Designing a minibinder against bacterial ribosomal protein uS9

The target is the bacterial small ribosomal subunit protein uS9: MAAVVEEALGTGRRKTSVARVRVRAGSGKITINSRELDEFFRVPQDRNAVLAPLDHCEVRENVDVIIRVHGGGTTGQAGACMQGIARALMKHDSDLEPKLRERNFLSRDSRMKERKKPGLHGARRGTQFSKR

The starting binder has this sequence: SEEERILRIFLRDLREDYEEFVEDVRKALRNEDEEEIERRVRKLTREYLILVRFSIEDFIEEMAQ

The predicted pose of the binder on its target:
């Protein structure tokens, strides 16, 4: 009875494309804007980009993926989907995080705070809320 | 109830959309170039509004079931 599906939400962005991805336990069903993956992405490179995080994590047959995507061209949309899937997968099963980082599927800004911002000085100086 | 659950998911979705947007805007404001700040914030705002629209559409579809 407690088999109520808890879904994980992930967003992806590439150029002007935006994707919202929901991942839930399932049997490998992938829908994009209510269409099948092969129907929506006809170029093999784009389809492979969408499948990459699922295949790399070896969960493709264990989850269902539901995507809304808007904006940009098909290649940008595929990239947005890929990033959204990766982010949703990390929330779905946090044990997947190392695999997702091996291939840079999460490539926003999670660890990339090494870049210094010289000259950044404002009213907020000295009081960023530090996290424990 | 099912309606309360659908509402809770919708509110969670909106909160996550908003929090990510605020964090991204904060990062954009650290840039030294005001034209670049404006460009990034405009882009982020457009993206945020698209995500909110997705969340609203999902909410409406779920409540219609």
């Amino acid at each position: 009875m407690a088999a109520v599906v808890e879904e994980a939400l992930g967003t992806g962005r590439r150029k002007t494309s935006v994707a919202r991805v929901r991942v839930r336990a399932g049997s490998g069903k992938i829908t994009i804007n209510s269409r099948e993956l092969d129907e929506f992405f006809r170029v093999p490179q784009d389809r492979n980009a969408v499948l990459a995080p699922l295949d790399h994590c070896e969960v493709r047959e264990n989850v269902d993926v539901i995507i809304r995507v808007h904006g940009g061209g098909t290649t940008g949309q595929a990239g947005a989907c890929m990033q959204g899937i990766a982010r949703a997968l990390m929330k779905h099963d946090s044990d997947l995080e190392p695999k997702l980082r091996e291939r840079n599927f999460l490539s926003r800004d999670s660890r990339m705070k090494e870049r210094k911002k010289p000259g950044l000085h404002g009213a907020r100086r000295g009081t960023q809320f530090s996290k424990r | 109830s099912e309606e309360e659950r659908i509402l809770r998911i919708f509110l969670r979705d909106l909160r996550e959309d908003y929090e990510e947007f605020v964090e991204d805007v904060r990062k954009a404001l650290r840039n030294e170039d005001e034209e670049e700040i404006e460009r990034r914030v405009r882009k982020l705002t457009r993206e945020y509004l698209i995500l909110v629209r997705f969340s609203i559409e999902d909410f409406i579809e779920e409540m219609a079931q």

Nothing here was measured: every structure and every effect on binding is a computed prediction.

Mutant 1. The starting binder is the first parent sequence. Its R12 lies near the like-charged target R22, its E47 packs against target V18 and R13 and pairs with the latter, and its E57 pairs with target R68. What does R12→S + E47→Q + E57→D do? Prediction: The mutant is strongly disfavored by the calculation, which finds no reliable bound arrangement. Neutralizing one salt-bridging acid and shortening another may outweigh any relief of repulsion. The parent sequence stays.

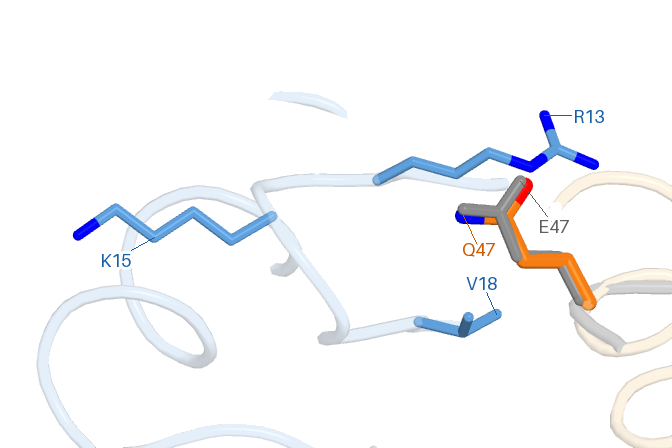
E47→Q overlaid on the parent pose near target R13, K15 and V18, with the old side chain gray, the new one orange and target residues blue. The close-ups each come from a single predicted structure, whose polar contacts are dashed; a bond that most other predictions lack is treated as absent in the text.

Mutant 2. Binder K27 has no lasting contact, K43 grazes target K15, and L51 rests on target T11, V18 and R20. How does K27→R + K43→Q + L51→M fare? Prediction: Affinity is computed to be lower, so the changes are dropped. M51 keeps the same neighbors, but the binder shifts, Q43 makes no contact, and R27 approaches target R108. That meeting of positive charges may contribute.

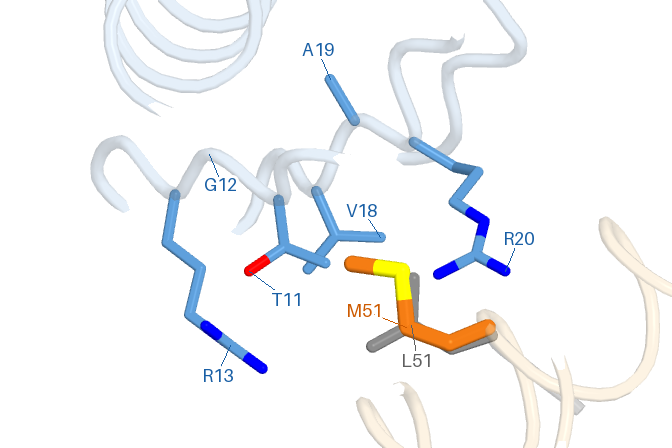
L51→M beside target T11, V18 and R20.

Mutant 3. Binder I9 brushes target E7 and R22, while E47 and E57 form salt bridges with target R13 and R68. What follows from I9→S + E47→Y + E57→D? Prediction: This mutant is predicted to bind more weakly and is set aside. Y47 still packs on target R13 and V18 and adds a hydrogen bond to the K15 backbone, but the shorter D57 hardly reaches target R68. The new bond probably cannot replace two salt bridges.

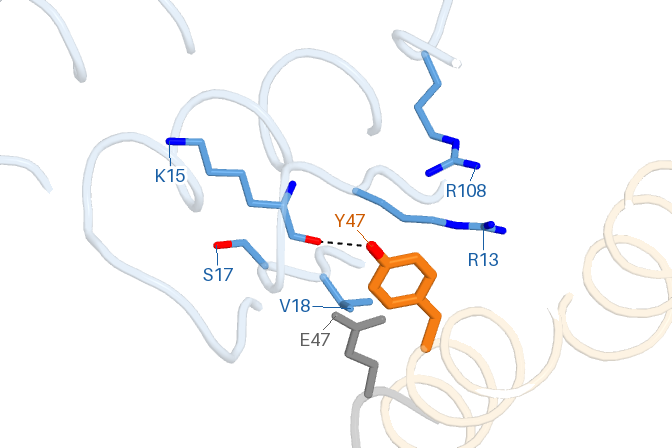
E47→Y among target R13, K15 and V18.

Mutant 4. Binder L29 is free of the target, R46 hydrogen-bonds to the backbone of target T16, and L51 covers target T11, V18 and R20. What is the effect of L29→W + R46→Q + L51→E? Prediction: Predicted binding is sharply reduced, with no trustworthy complex, and the parent sequence stands. Putting a charge against the nonpolar target V18 is a plausible cost, though the other changes may share the blame.

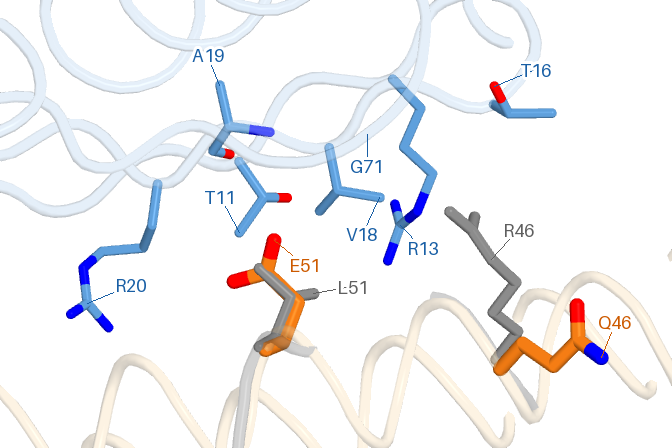
L51→E and R46→Q overlaid on the parent pose near target T11, T16, V18 and R20.

Mutant 5. Binder R26 in the first helix, N31 in the loop and E62 in the second helix all lack steady contact with the target. Does R26→E + N31→S + E62→R matter? Prediction: The calculation favors this mutant, which becomes the parent sequence. E26 and S31 remain out of contact, while R62 forms a salt bridge with target E7. That pair may explain the gain, although R62 also sits near target R22 and R24, and binder D58 loses its bridge to target R20.

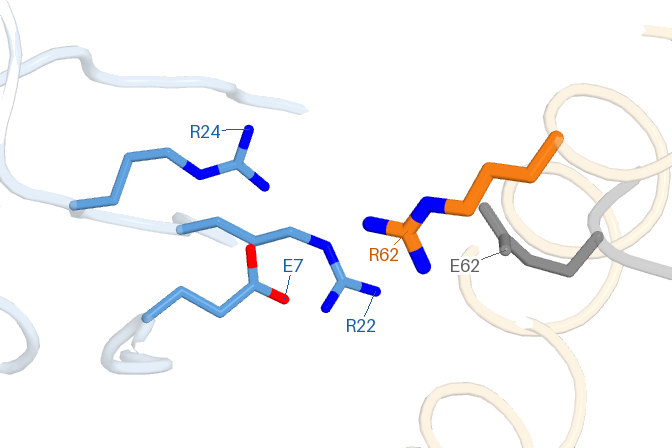
E62→R with target E7, R22 and R24.

Mutant 6. In this parent sequence, E16 lightly touches target L9 and K91, R40 leans on target M112, and E47 still pairs with target R13. What happens with E16→D + R40→H + E47→I? Prediction: Predicted affinity is much lower, no dependable pose emerges, and the mutant is discarded. Isoleucine could suit target V18 but cannot balance the charge of R13, which may be part of the cost.

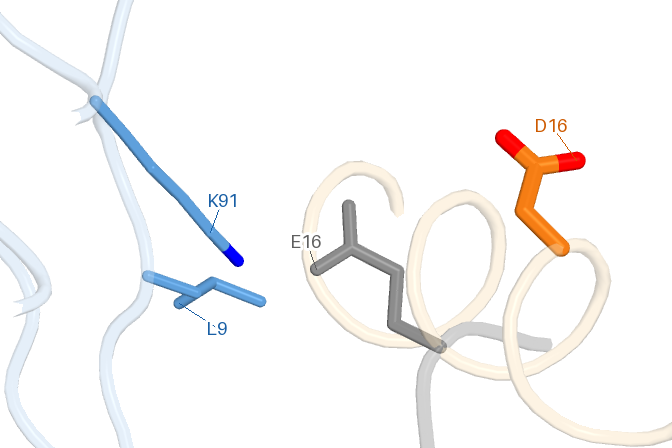
E16→D overlaid on the parent pose near target L9 and K91.

Mutant 7. Binder E20 hydrogen-bonds to target T11 and pairs with R13, F54 lies across target R20, R68, V69 and H70, and R62 pairs with target E7. Where does E20→Q + F54→E + R62→A lead? Prediction: The calculation strongly disfavors it and cannot place the binder with confidence, so nothing is kept. Two salt bridges and an aromatic contact are removed together, and their costs cannot be separated.

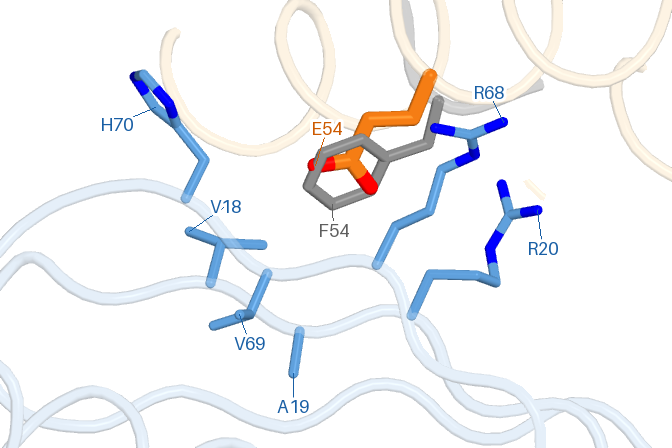
F54→E overlaid on the parent pose near target R20, R68, V69 and H70.

Mutant 8. Binder I9 packs against target V4, F54 lies on the patch around target R68 and H70, and F59 has no partner. How does I9→L + F54→D + F59→Y compare? Prediction: Predicted binding is reduced, and the parent sequence is retained. D54 stays against target R20, R68 and H70 and hydrogen-bonds to the histidine, while L9 only skims target E7 and Y59 touches nothing. The binder shifts and its R46 loses the bond to target T16, so the cost may lie away from position 54.

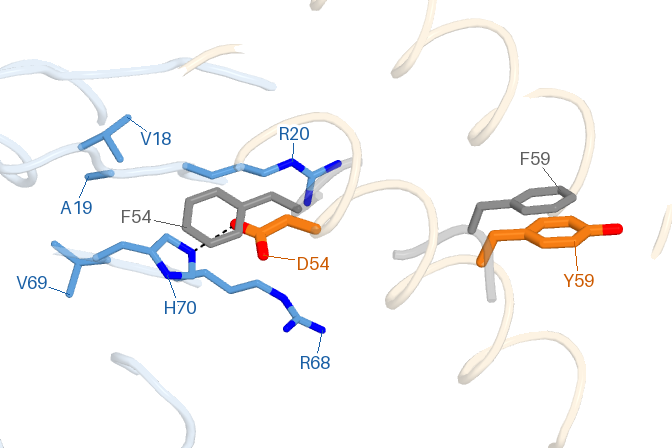
F54→D and F59→Y, with target R20, R68 and H70.

Mutant 9. Binder R8 grazes target V4, D13 pairs with target R22, and R53 hydrogen-bonds to target H70. What comes of R8→Y + D13→F + R53→Q? Prediction: Weaker binding is predicted, and the changes are not kept. In a shifted pose, F13 packs on target L9, while Y8 and Q53 have no lasting contact. The nonpolar packing apparently does not repay the lost salt bridge and hydrogen bond.

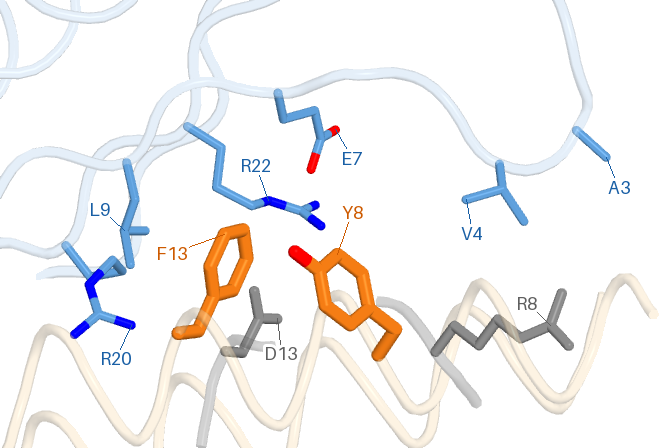
D13→F and R8→Y near target V4, L9 and R22.

Mutant 10. Binder D24 pairs with target R13, R40 rests on target M112, and R46 bonds to the target T16 backbone. What does D24→Q + R40→P + R46→K bring? Prediction: The mutant is disfavored by the calculation and left behind. The pose moves and none of the new residues holds a contact. Besides those losses, proline may disturb the second helix, since it lacks a backbone amide hydrogen.

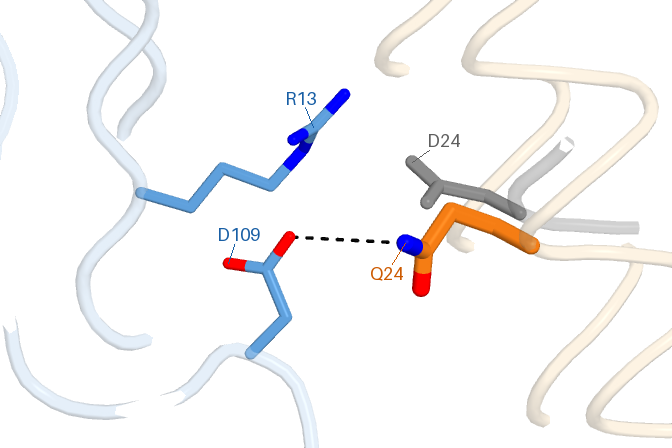
D24→Q near target R13 and D109.

Mutant 11. Binder R8 is just within reach of target V4, E20 engages target T11 and R13, and E57 pairs with target R68. How does the binder respond to R8→A + E20→R + E57→Y? Prediction: Its predicted affinity is lower, so the parent sequence holds. Y57 packs on target R68 without the charge pairing, and the new residues at 8 and 20 make no steady contact. An arginine is probably a poor match for a site bordered by target R13, R87 and K91.

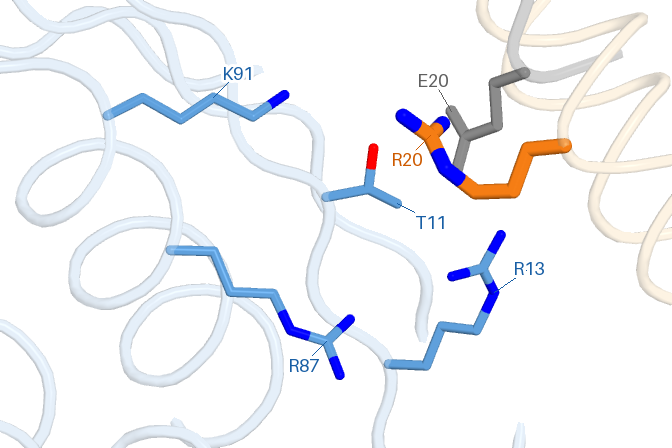
E20→R near target T11, R13, R87 and K91.

Mutant 12. Binder D17, in the first helix, forms a salt bridge with target R20. What does D17→I do alone? Prediction: The mutant is predicted to bind more tightly and becomes the parent sequence. I17 packs against target L9, and the binder resettles: its R5 and I9 reach target E7, its D24 pairs with target R108, and its D58 leaves target R68. This single change earns the credit, probably through nonpolar packing and the adjusted pose together.

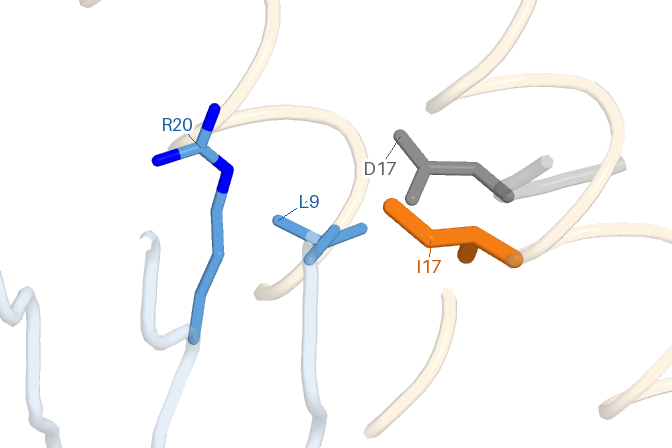
D17→I beside target L9 and R20.

Mutant 13. Binder I9 now packs on target E6 and E7, while E20 and E47 both pair with target R13. What is the result of I9→L + E20→Q + E47→L? Prediction: Predicted binding is greatly reduced, with no credible placement, and the mutant is rejected. Removing both acidic partners of target R13 is a likely reason.

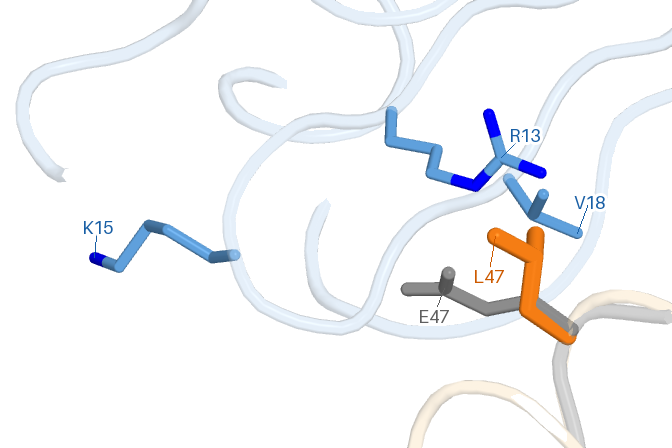
E47→L overlaid on the parent pose near target R13, K15 and V18.

Mutant 14. Binder E16 pairs with target K91, E23 has no partner, and R62 pairs with target E7. How does E16→G + E23→K + R62→F turn out? Prediction: Far weaker binding is predicted, leaving the parent sequence in place. None of the new residues engages the target, and as the pose shifts binder R5 also loses target E7. The missing salt bridges probably matter, and glycine may loosen the first helix.

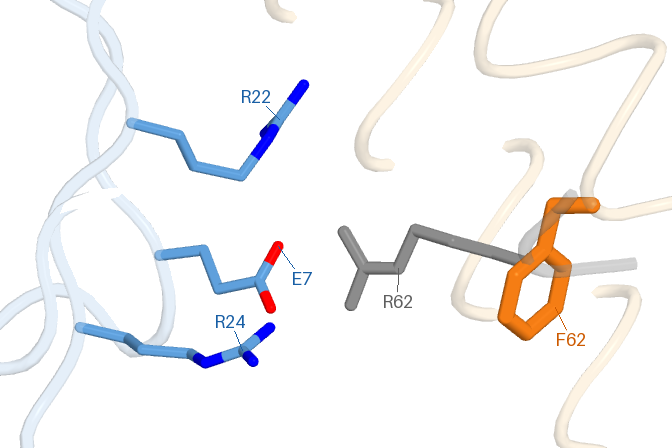
R62→F near target E7, R22 and R24.

Mutant 15. In the current parent sequence, R40 has no steady contact with the target. Does R40→Q make a difference? Prediction: Predicted binding is essentially unchanged, and the change is not adopted. Q40 is also free of the target. Binder K43 loses a hydrogen bond to the target K15 backbone, apparently at little cost.

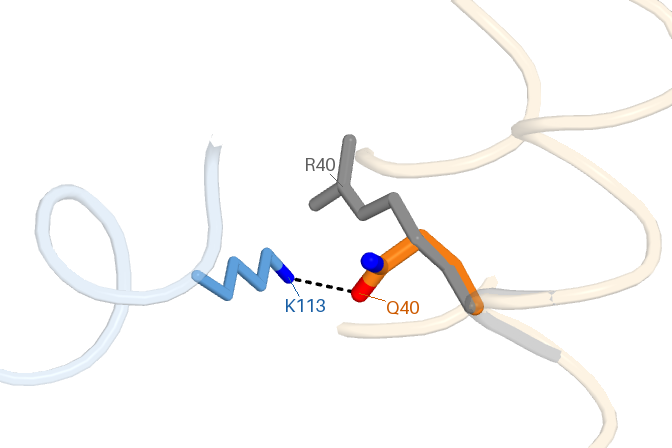
R40→Q near target K113, with the parent binder overlaid on the new pose.

Mutant 16. Binder F59, in the second helix, makes no lasting target contact. What about F59→Y by itself? Prediction: Predicted affinity is about the same, so F59 stays. The added hydroxyl finds no target partner. This suggests that F59→Y was not the main problem in mutant 8, although the parent sequence differed.

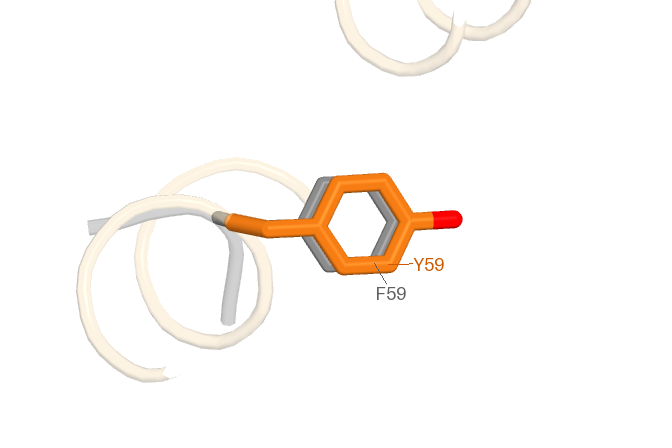
F59→Y, with no target residue close enough to be drawn.

Mutant 17. Binder R42 has no target contact, F54 covers target R20, R68, V69 and H70, and D58 pairs with target R20 and R22. What does R42→A + F54→D + D58→E yield? Prediction: Predicted binding is improved, making this the parent sequence. The pose shifts, D54 packs on target R20, R68 and H70 and hydrogen-bonds to H70, and E58 keeps both salt bridges. A42 remains out of contact. Acids plausibly suit this basic patch, but F54→D also appeared in the disfavored mutant 8, so any benefit seems to depend on its surroundings.

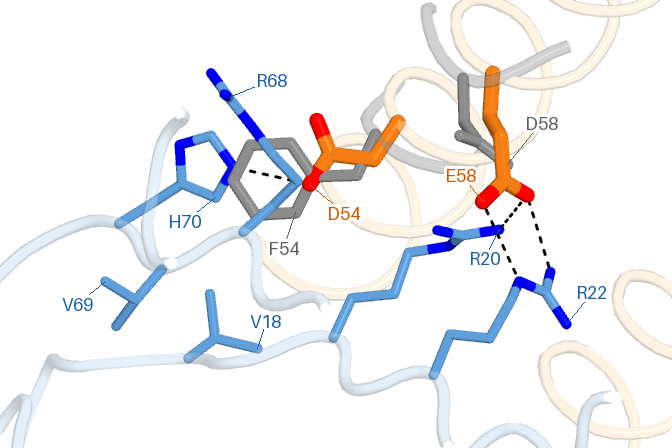
F54→D and D58→E among target R20, R22, R68 and H70.

Mutant 18. Binder L51 still spans target T11, V18 and R20. What happens when L51→V shortens it? Prediction: The calculation shows no clear preference, and leucine is retained. V51 touches only target R20. Binder D13 loses its bridge to target R20 and binder E20 its bond to target T11, while E58 gains packing on target R22. The contacts do not readily explain why so little changes.

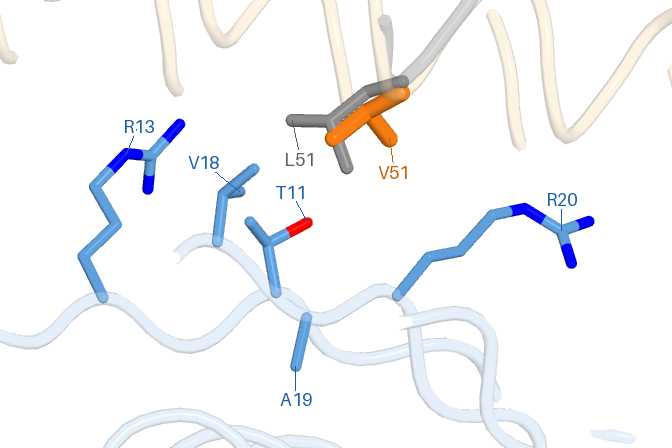
L51→V beside target T11, V18 and R20.

Mutant 19. Binder K43 bonds to the target K15 backbone, I50 packs on target V18 and H70, and S55 hydrogen-bonds to target R20. How does K43→Y + I50→Q + S55→D perform? Prediction: Predicted affinity is much lower, and the parent sequence remains. D55 pairs with target R20 and R22, and Q50 bonds to target H70 but leaves V18. Y43 merely brushes target T16, and binder D13 and D54 lose contacts with target R20. Lost nonpolar packing and too many acids competing for the same arginines are possible causes.

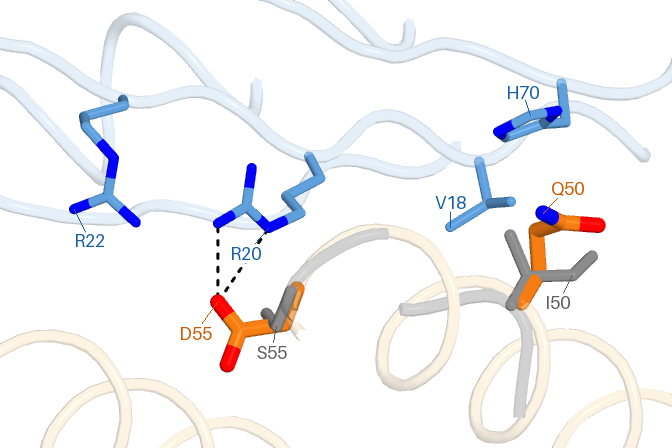
I50→Q and S55→D with target V18, R20, R22 and H70.

The best design is mutant 17, which carries D17→I + R26→E + N31→S + R42→A + F54→D + D58→E + E62→R. It is predicted to bind much more tightly than the starting binder, with a confidently modelled interface.

Its sequence is: SEEERILRIFLRDLREIYEEFVEDVEKALRSEDEEEIERRVAKLTREYLILVRDSIEEFIERMAQ

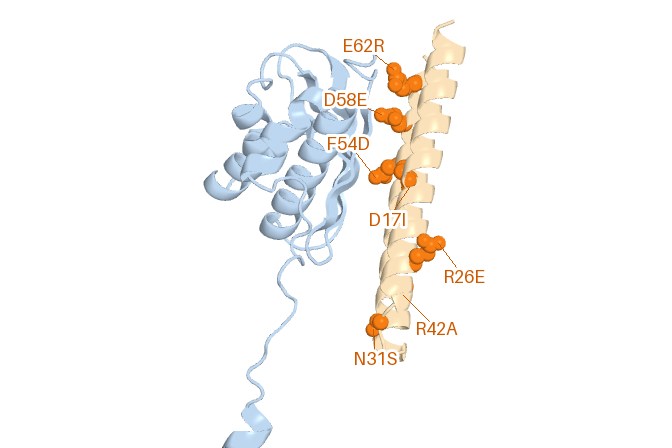
The final complex, with the target pale blue, the binder pale orange and side chains that differ from the start as orange spheres.

The predictions favor a binder that meets the target's strands with nonpolar side chains set among well-placed acids. Isoleucine at binder position 17, against target L9, is the only gain traced to a single change. Binder I50 and L51 cover target V18, although valine is tolerated at 51.

Around these, the favored design places acids at binder positions 13 and 58 for target R20 and R22, at 47 for R13, and at 16 for K91. Binder E20, D54 and S55 hydrogen-bond to target T11, H70 and R20, respectively. The acidic target loop at E6 and E7 takes the opposite charge, supplied by binder R5 and R62. Binder positions 40 and 59 tolerate the conservative changes tried singly.

The predictions argue against stripping acids from binder positions 13, 16, 20 and 47, giving up R62, putting polar groups at 50 or 51, crowding in another acid at 55, or placing glycine or proline in the helices. Each of these warnings comes from mutants with several changes, so none is established for one residue alone.